# A nanobody interface with 7,8-dihydroneopterin aldolase

Target, 7,8-dihydroneopterin aldolase: MSDTVLIKDLLIRGIIGIHDWEREKKQDILINVQMEADLQPAGQSDDFNDAVDYRAVAKAIISLVETSEFFLVEKMAEEIAAICLQNPKVDVARVRVEKPGAVRFSRSVGVEVERRRG

Starting nanobody (VHH): EVQLVESGGGLVQPGGSLRLSCAASDYTFKILAFGWYRQAPGKGREFVAAIIVGDVTFYADSVKGRFTISRDNSKNTVYLQMNSLRAEDTAVYYCAARRRGSADYDYWGQGTQVTVSS

This is the structural model for those sequences.
């Protein structure tokens, strides 16, 4: 059982997909992140320097999605996981990327990946 | 391919400052992240700092508060400002780049020597 930092339901408009209309128009992209890290040092010290800076991670994710034109949600998920793992305190990143409303009659479609340091 | 050239290393007394520069040679390369790593003799390569999309930065705990990574996008140059230098900062410092689509840092400079000695 590992401690986890969450970024839940980060909703960003961006370019994603292989179809011509997807290359021209932004759509909603729903992102969920779970980062495994040892949270005990921050919990003991109450010192920000001991914590996972989830605001910095979220800012980088937003910037990536808003400036990217990925074809595949798989590739977007890989790049988001890489951002998470740039934080040296993060050991494992689990990233879910969804396209709400992209398939008729479904709430969303997407992928979830797990990547670890090392 | 991208080439990375470090400069700014040298000999400095404890408590002193140095500024390292890393110039990237290829403007068509979409760099997702720049990083600084260091390697002392007989030691493994150690993460120092990274600057990623959105100018989000991460630092090793050992350098936080003393080192600052920054970049000038107009010049494709990354800087590492090193203040309050200590003997344990002595190492060869390497600039590294991770391009979009790559899982790891796959472009490395030749390194620049930083020596902190009385």
């Amino acid at each position: 059982m590992s401690d986890t930092v969450l970024i839940k339901d980060l909703l960003i408009r961006g370019i994603i997909g292989i179809h011509d209309w997807e290359r021209e128009k932004k759509q909603d992209i729903l992102i969920n992140v779970q980062m495994e890290a040892d949270l005990q040092p921050a919990g003991q010290s109450d010192d920000f320097n001991d914590a996972v800076d989830y605001r910095a991670v979220a800012k980088a994710i937003i910037s990536l999605v808003e400036t990217s034109e990925f074809f595949l949600v798989e590739k977007m998920a890989e790049e988001i996981a890489a951002i998470c793992l740039q934080n040296p305190k993060v050991d494992v990143a689990r990233v879910r990327v969804e396209k709400p409303g992209a398939v008729r009659f479904s709430r969303s479609v997407g992928v979830e990946v797990e990547r670890r340091r090392g | 391919e991208v080439q990375l050239v470090e400069s700014g290393g040298g000999l400095v007394q404890p408590g002193g400052s140095l500024r390292l520069s890393c110039a990237a040679s290829d403007y068509t390369f979409k760099i997702l992240a720049f990083g600084w790593y260091r390697q002392a003799p007989g030691k493994g390569r150690e993460f120092v700092a990274a600057i990623i999309v959105g100018d989000v930065t991460f630092y090793a705990d050992s350098v936080k508060g003393r080192f600052t990574i920054s970049r000038d996008n107009s010049k494709n140059t990354v800087y590492l400002q090193m203040n309050s230098l200590r003997a344990e900062d002595t190492a060869v410092y390497y600039c590294a780049a991770r391009r979009r689509g790559s899982a790891d840092y796959d472009y490395w400079g030749q390194g620049t020597q930083v020596t902190v000695s009385s």

The target site is mostly helical, with one stretch running from A56 to T67 and another from K75 to Q86, bordered by loop residues such as S68, P88 and K89. The starting nanobody meets it through its CDR2 and CDR3 loops and part of its framework. Numbering is sequential along each chain, with no antibody scheme applied.

Structures and outcomes alike are computed, with each substitution's effect inferred from a modelled interface rather than measured. Every trial alters the parent sequence, meaning the best design so far, and is compared with it.

## CDR2 and CDR3 at the helical face

Problem: Trial 1 makes F58I in the binder's CDR2. What follows when a branched side chain replaces an aromatic ring?

Solution: The variant is predicted to bind far more weakly. F58 lies against target V57, Q86, N87 and P88, whereas the isoleucine variant has no reliable placement. Isoleucine is also hydrophobic, but probably cannot span this patch as a broad ring does.

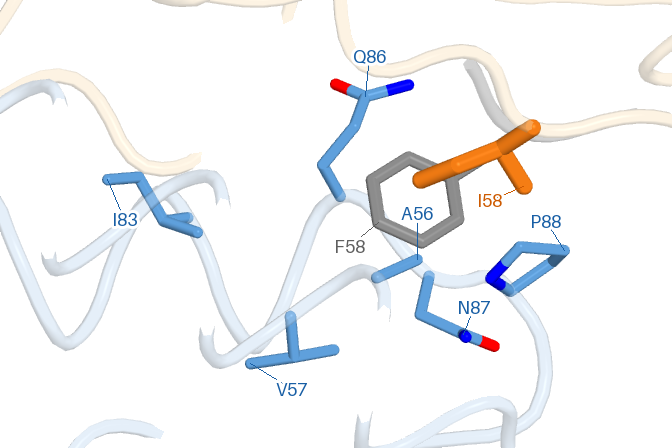
F58I beside target A56, V57, I83, Q86, N87 and P88, with the old side chain gray, the new one orange and target residues blue. Throughout, dashed lines are the polar contacts of just the one model drawn; some don't hold up in repeat predictions, and the text doesn't count them.

Problem: Trial 2 gives a CDR2 glycine a hydrophobic side chain. How does G54L fare?

Solution: It ranks far worse. G54 only grazes target K59 and S63, and with leucine the binding arrangement becomes uncertain. The loop may need glycine's small size or its unusual backbone freedom.

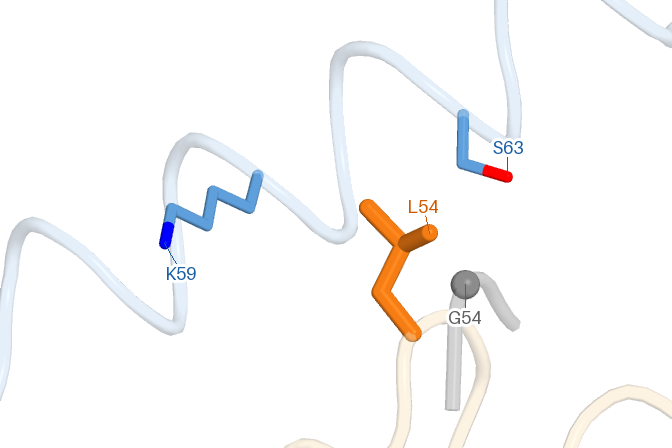
G54L near target K59 and S63.

Problem: Trial 3 adds a positive charge to CDR3. What does G101K do?

Solution: It is predicted to destabilize the complex greatly. The backbone of G101 hydrogen-bonds to target E79. Lysine could in principle pair with that glutamate, but the variant cannot be placed with confidence. Its bulk may disturb the loop, and nearby target K75 could repel it.

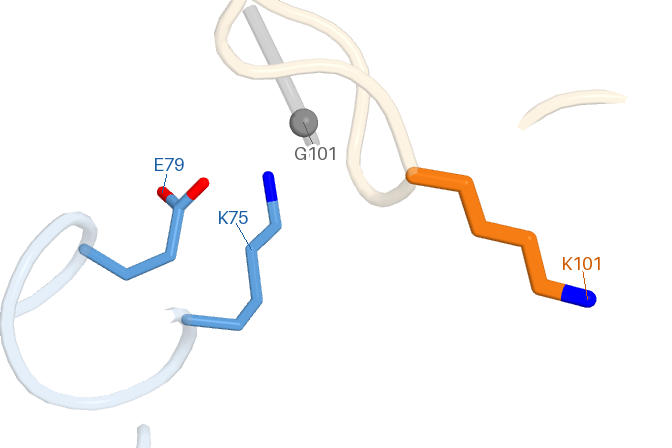
G101K near target K75 and E79.

Problem: Trial 4 shortens a CDR2 side chain by one carbon. Does I52V matter?

Solution: Yes, it is predicted to bind more tightly and is carried forward. I52 touches target A60, I83 and Q86, while V52 keeps only Q86. However, binder L32 and A33 in CDR1 now reach target I83 and Q86, respectively, although binder R100 leaves target F70. The smaller residue plausibly lets CDR1 settle against the helix.

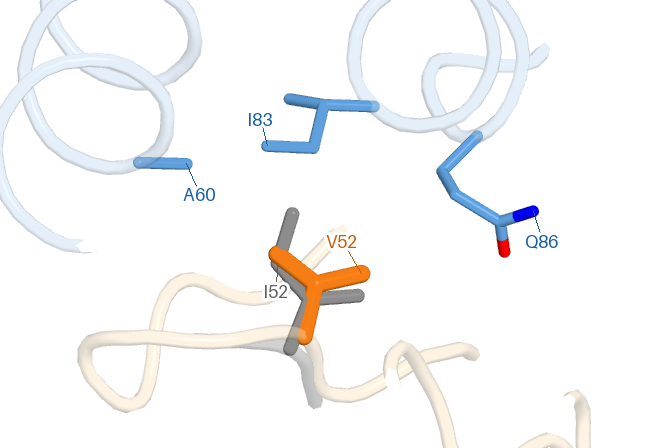
I52V with target A60, I83 and Q86.

## Along CDR3

Problem: Trial 5 lengthens an acidic binder residue. What comes of D104E?

Solution: It ranks about level with the parent sequence, which is retained. Neither aspartate nor glutamate makes a lasting target contact, so the extra reach appears to go unused.

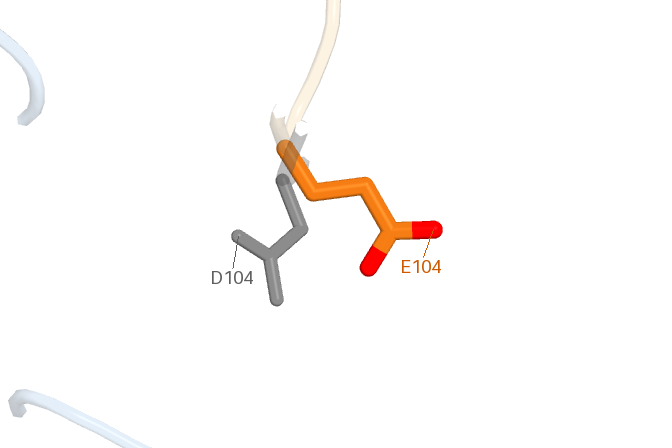
D104E, with no target residue close enough to draw.

Problem: Trial 6 exchanges a charged binder residue for a hydrophobic one. How does R98L compare?

Solution: It scores far above the parent sequence and is kept alongside I52V. R98, which initially formed a salt bridge with target E79, now rests on target A82, and L98 merely brushes A82 and Q86. The gains lie elsewhere: binder R100 forms a hydrogen bond to target S68 and a salt bridge with E79, and binder F58 reaches target A56. Removing one of two nearby arginines may free the other to find its partners.

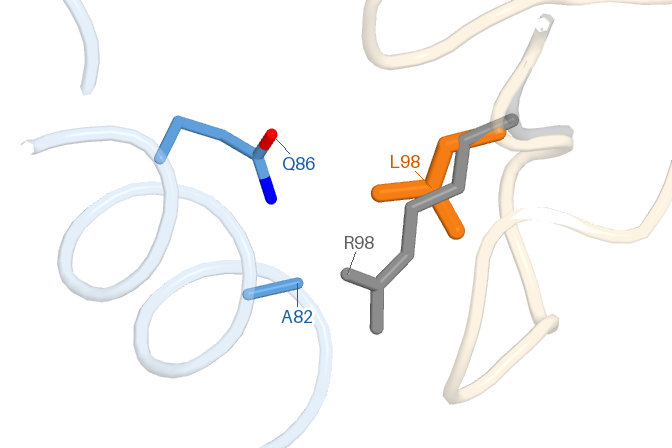
R98L beside target A82 and Q86.

Problem: Trial 7 puts leucine in place of a CDR3 serine. What is the effect of S102L?

Solution: Predicted binding is weaker, so serine stays. S102 has no consistent target partner, and L102 only skims target A82. So slight a contact may not repay leaving a hydrophobic group largely exposed.

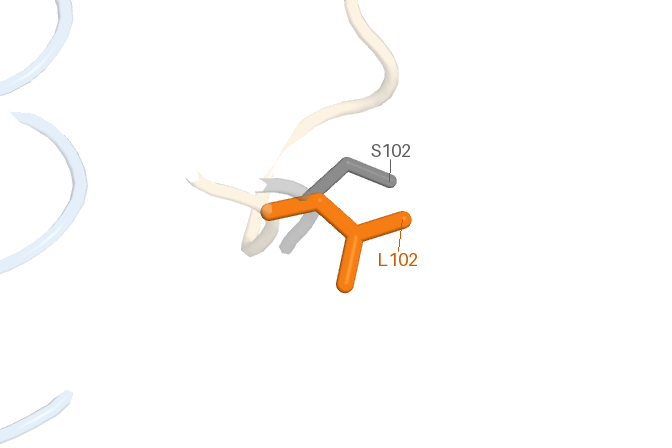
S102L, with no target residue near enough to be shown.

## CDR2 across the two helices

Problem: Trial 8 places a small polar residue in CDR2. How does G54T rank?

Solution: It ranks far worse. T54 presses on target S63, which glycine only grazed, but binder V53 loses target S63 and L64, and binder F58 loses target A56. Even a modest side chain seems to push its neighbours off the helix.

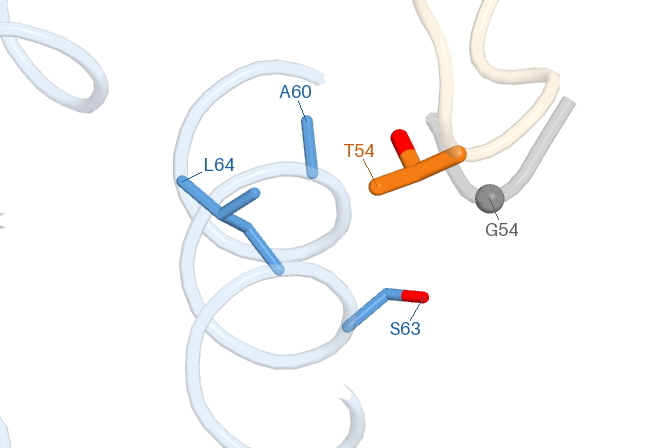
G54T with target A60, S63 and L64.

Problem: Trial 9 adds a hydroxyl to a binder ring. What happens with F58Y?

Solution: The complex is predicted to be much less stable. The ring keeps target Q86 and N87 and picks up P88, but gives up A56 and V57. Binder V53 also trades target S63 for I83. The hydroxyl may fit poorly beside the nonpolar A56 and V57, so that the ring no longer bridges the helices.

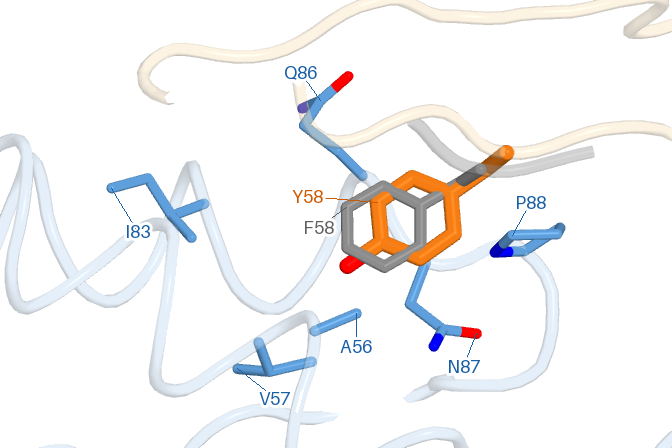
F58Y among target A56, V57, I83, Q86, N87 and P88.

## CDR3 beside target E79 and A82

Problem: Trial 10 replaces a CDR3 glycine with a branched hydrophobic residue. Where does G101I land?

Solution: It scores below the parent sequence. I101 lies against target K75, E78 and E79, and binder V53 gains target A60. Yet glycine's backbone hydrogen bond to E79 disappears, as do the contacts of binder R100 with target S68 and binder F58 with target A56. Nonpolar contact with charged residues is probably a poor exchange for hydrogen bonds.

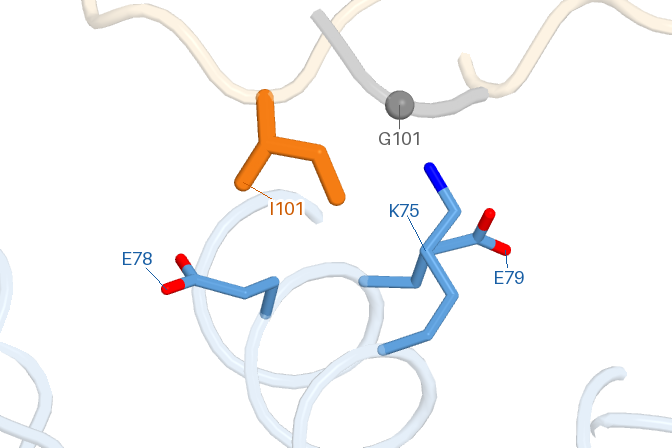
G101I near target K75, E78 and E79, with the old binder overlaid on the new pose.

Problem: Trial 11 introduces an aromatic ring into CDR3. What does L98F bring?

Solution: It is predicted to bind far more weakly. L98 lightly touches target A82 and Q86, while F98 brushes only Q86, and binder R100 loses its hydrogen bond to target S68. Like arginine, phenylalanine may be too large for the loop shape that positions R100.

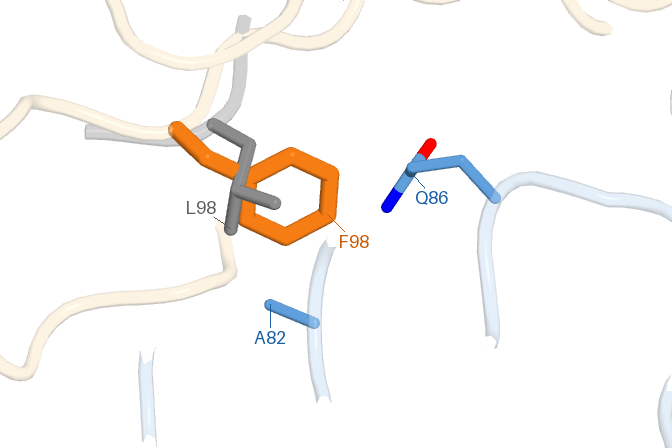
L98F beside target A82 and Q86.

## CDR2 near target A60 and S63

Problem: Trial 12 swaps a CDR2 glycine for tyrosine. How does G54Y perform?

Solution: It scores far below the parent sequence. Glycine's light contact with target K59 and S63 gives way to a complex with no dependable geometry. Together with leucine and threonine, this suggests that the position has little tolerance for a side chain.

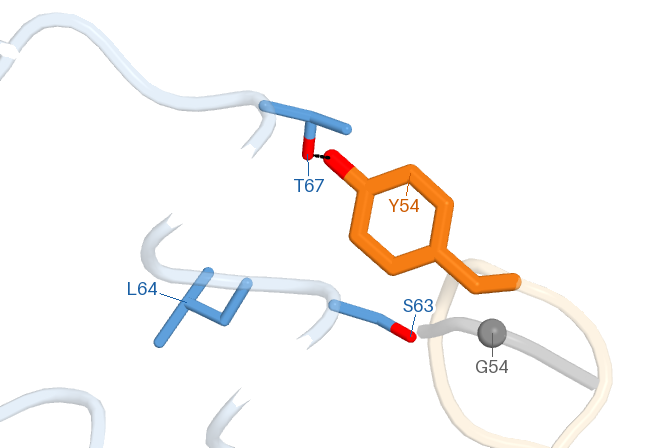
G54Y near target S63, L64 and T67.

Problem: Trial 13 installs a longer, flexible side chain in CDR2. What results from V52M?

Solution: The substitution is predicted to destabilize the complex sharply. M52 adds target A60 and I83 to valine's contact with Q86, while binder V53 gains target A60 and binder F58 gains target P88. These added contacts do not explain the decline, though methionine touches the same residues as the less favored isoleucine did.

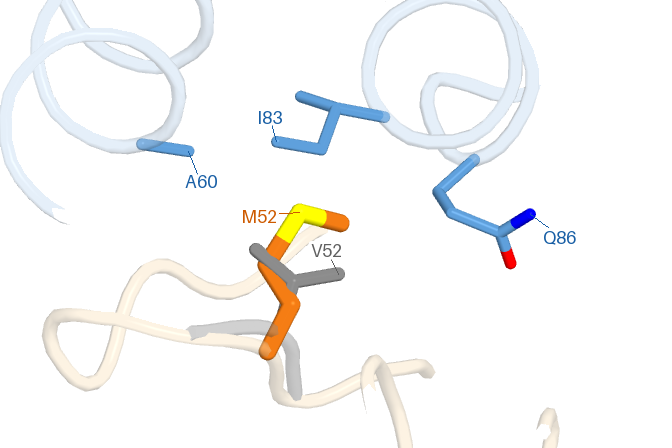
V52M with target A60, I83 and Q86.

## The rim and centre of the site

Problem: Trial 14 enlarges a CDR3 alanine. How does A103L affect the design?

Solution: It is predicted to stabilize the complex and joins the parent sequence. A103 has no persistent target contact, whereas L103 rests against target A82 and R115. Leucine probably reaches a nonpolar surface formed by the alanine's methyl group and the hydrocarbon part of the arginine.

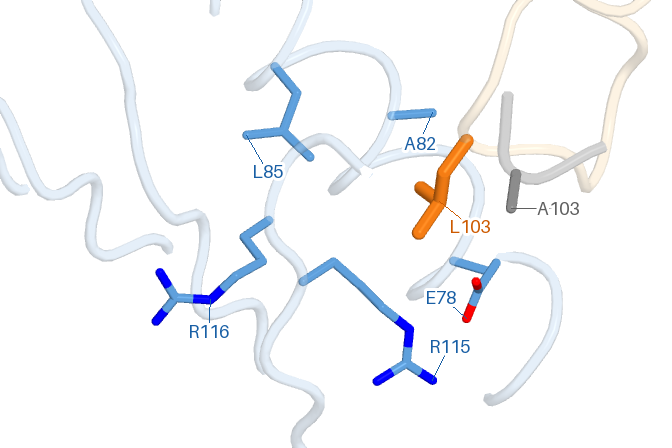
A103L among target E78, A82, L85, R115 and R116.

Problem: Trial 15 adds one carbon to a CDR2 side chain. Does V53I matter?

Solution: Predicted binding is essentially unchanged, and valine is retained. V53 touches target S63 and L64, while I53 keeps only L64, and binder G54 loses a backbone hydrogen bond to S63 present in the parent sequence. The contacts do not show why these losses cost so little.

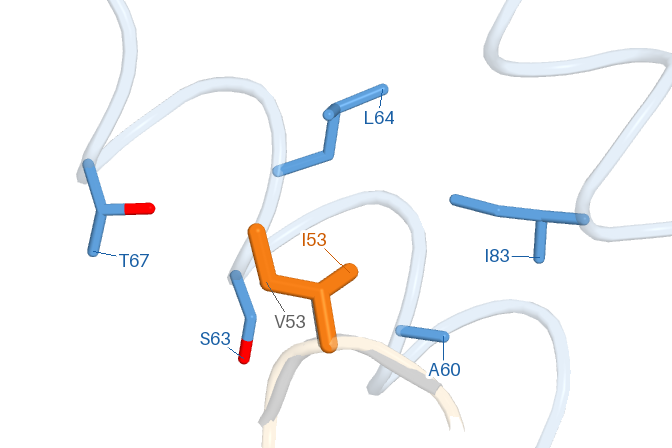
V53I with target A60, S63, L64, T67 and I83.

Problem: Trial 16 removes a negative charge from CDR3. What is the outcome of D104H?

Solution: It scores about the same and is not adopted. Both aspartate and histidine make only glancing contact with target G118, which suggests that this position contributes little to the interface.

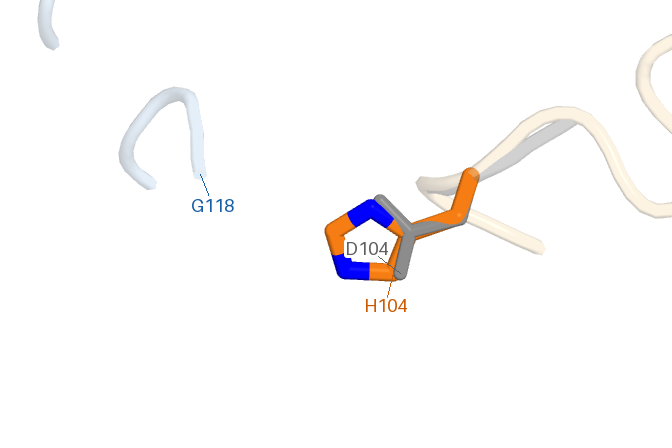
D104H near target G118.

Problem: Trial 17 brings tryptophan into CDR2. How does V52W compare with the parent sequence?

Solution: It ranks far worse. V52 sits against target Q86, but no trustworthy arrangement emerges with tryptophan. Crowding is a likely cause, since every larger residue tried here ranks below valine.

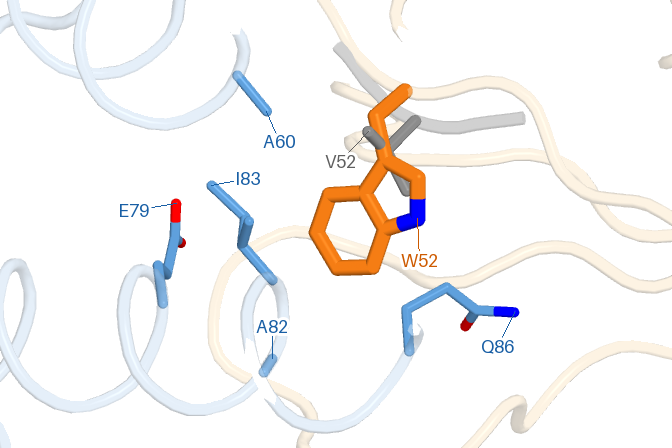
V52W among target A60, E79, A82, I83 and Q86.

## The whole interface

The best design carries I52V/R98L/A103L. It is predicted to bind far more tightly than the starting nanobody, and its interface is modelled with confidence.

Final sequence: EVQLVESGGGLVQPGGSLRLSCAASDYTFKILAFGWYRQAPGKGREFVAAIVVGDVTFYADSVKGRFTISRDNSKNTVYLQMNSLRAEDTAVYYCAALRRGSLDYDYWGQGTQVTVSS

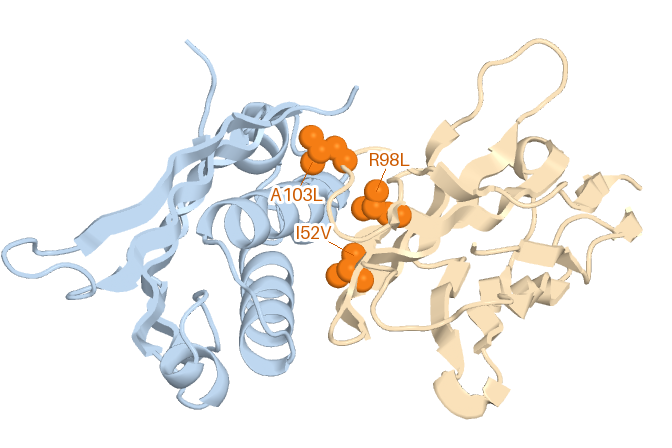
The final complex, with the target pale blue, the binder pale orange and the I52V/R98L/A103L side chains as orange spheres.

Against this target's helices, the predictions favor compact hydrophobic side chains in CDR2: V52 on target Q86, V53 on S63 and L64, and V56 on A56, K59 and A60. Isoleucine is tolerated at binder position 53. Position 54 does best as glycine, whose backbone hydrogen-bonds to target S63, and position 58 as phenylalanine, spanning target A56 and V57 on one side and Q86 and N87 on the other.

In CDR3, they favor leucine at 98, apparently for its effect on the loop, glycine at 101, and leucine at 103 to reach target A82 and R115. Binder R100 supplies the polar links to target S68 and E79, while position 104 is indifferent to the substitutions tried.

The modelled interface also includes binder L32 on target I83, binder A33 and Y105 on target Q86, and the framework's F47, D61 and K64 with target P88, K89 and N49, respectively. Like V56 and R100, these binder residues are never varied, so their preferences remain untested.

The predictions disfavor adding side chains at binder positions 54 and 101, exceeding the size of valine at 52 or leucine at 98, placing leucine at 102, and replacing F58 with isoleucine or tyrosine. They favor side chains that leave neighbouring residues well placed, even when a bulkier choice would touch more of the target.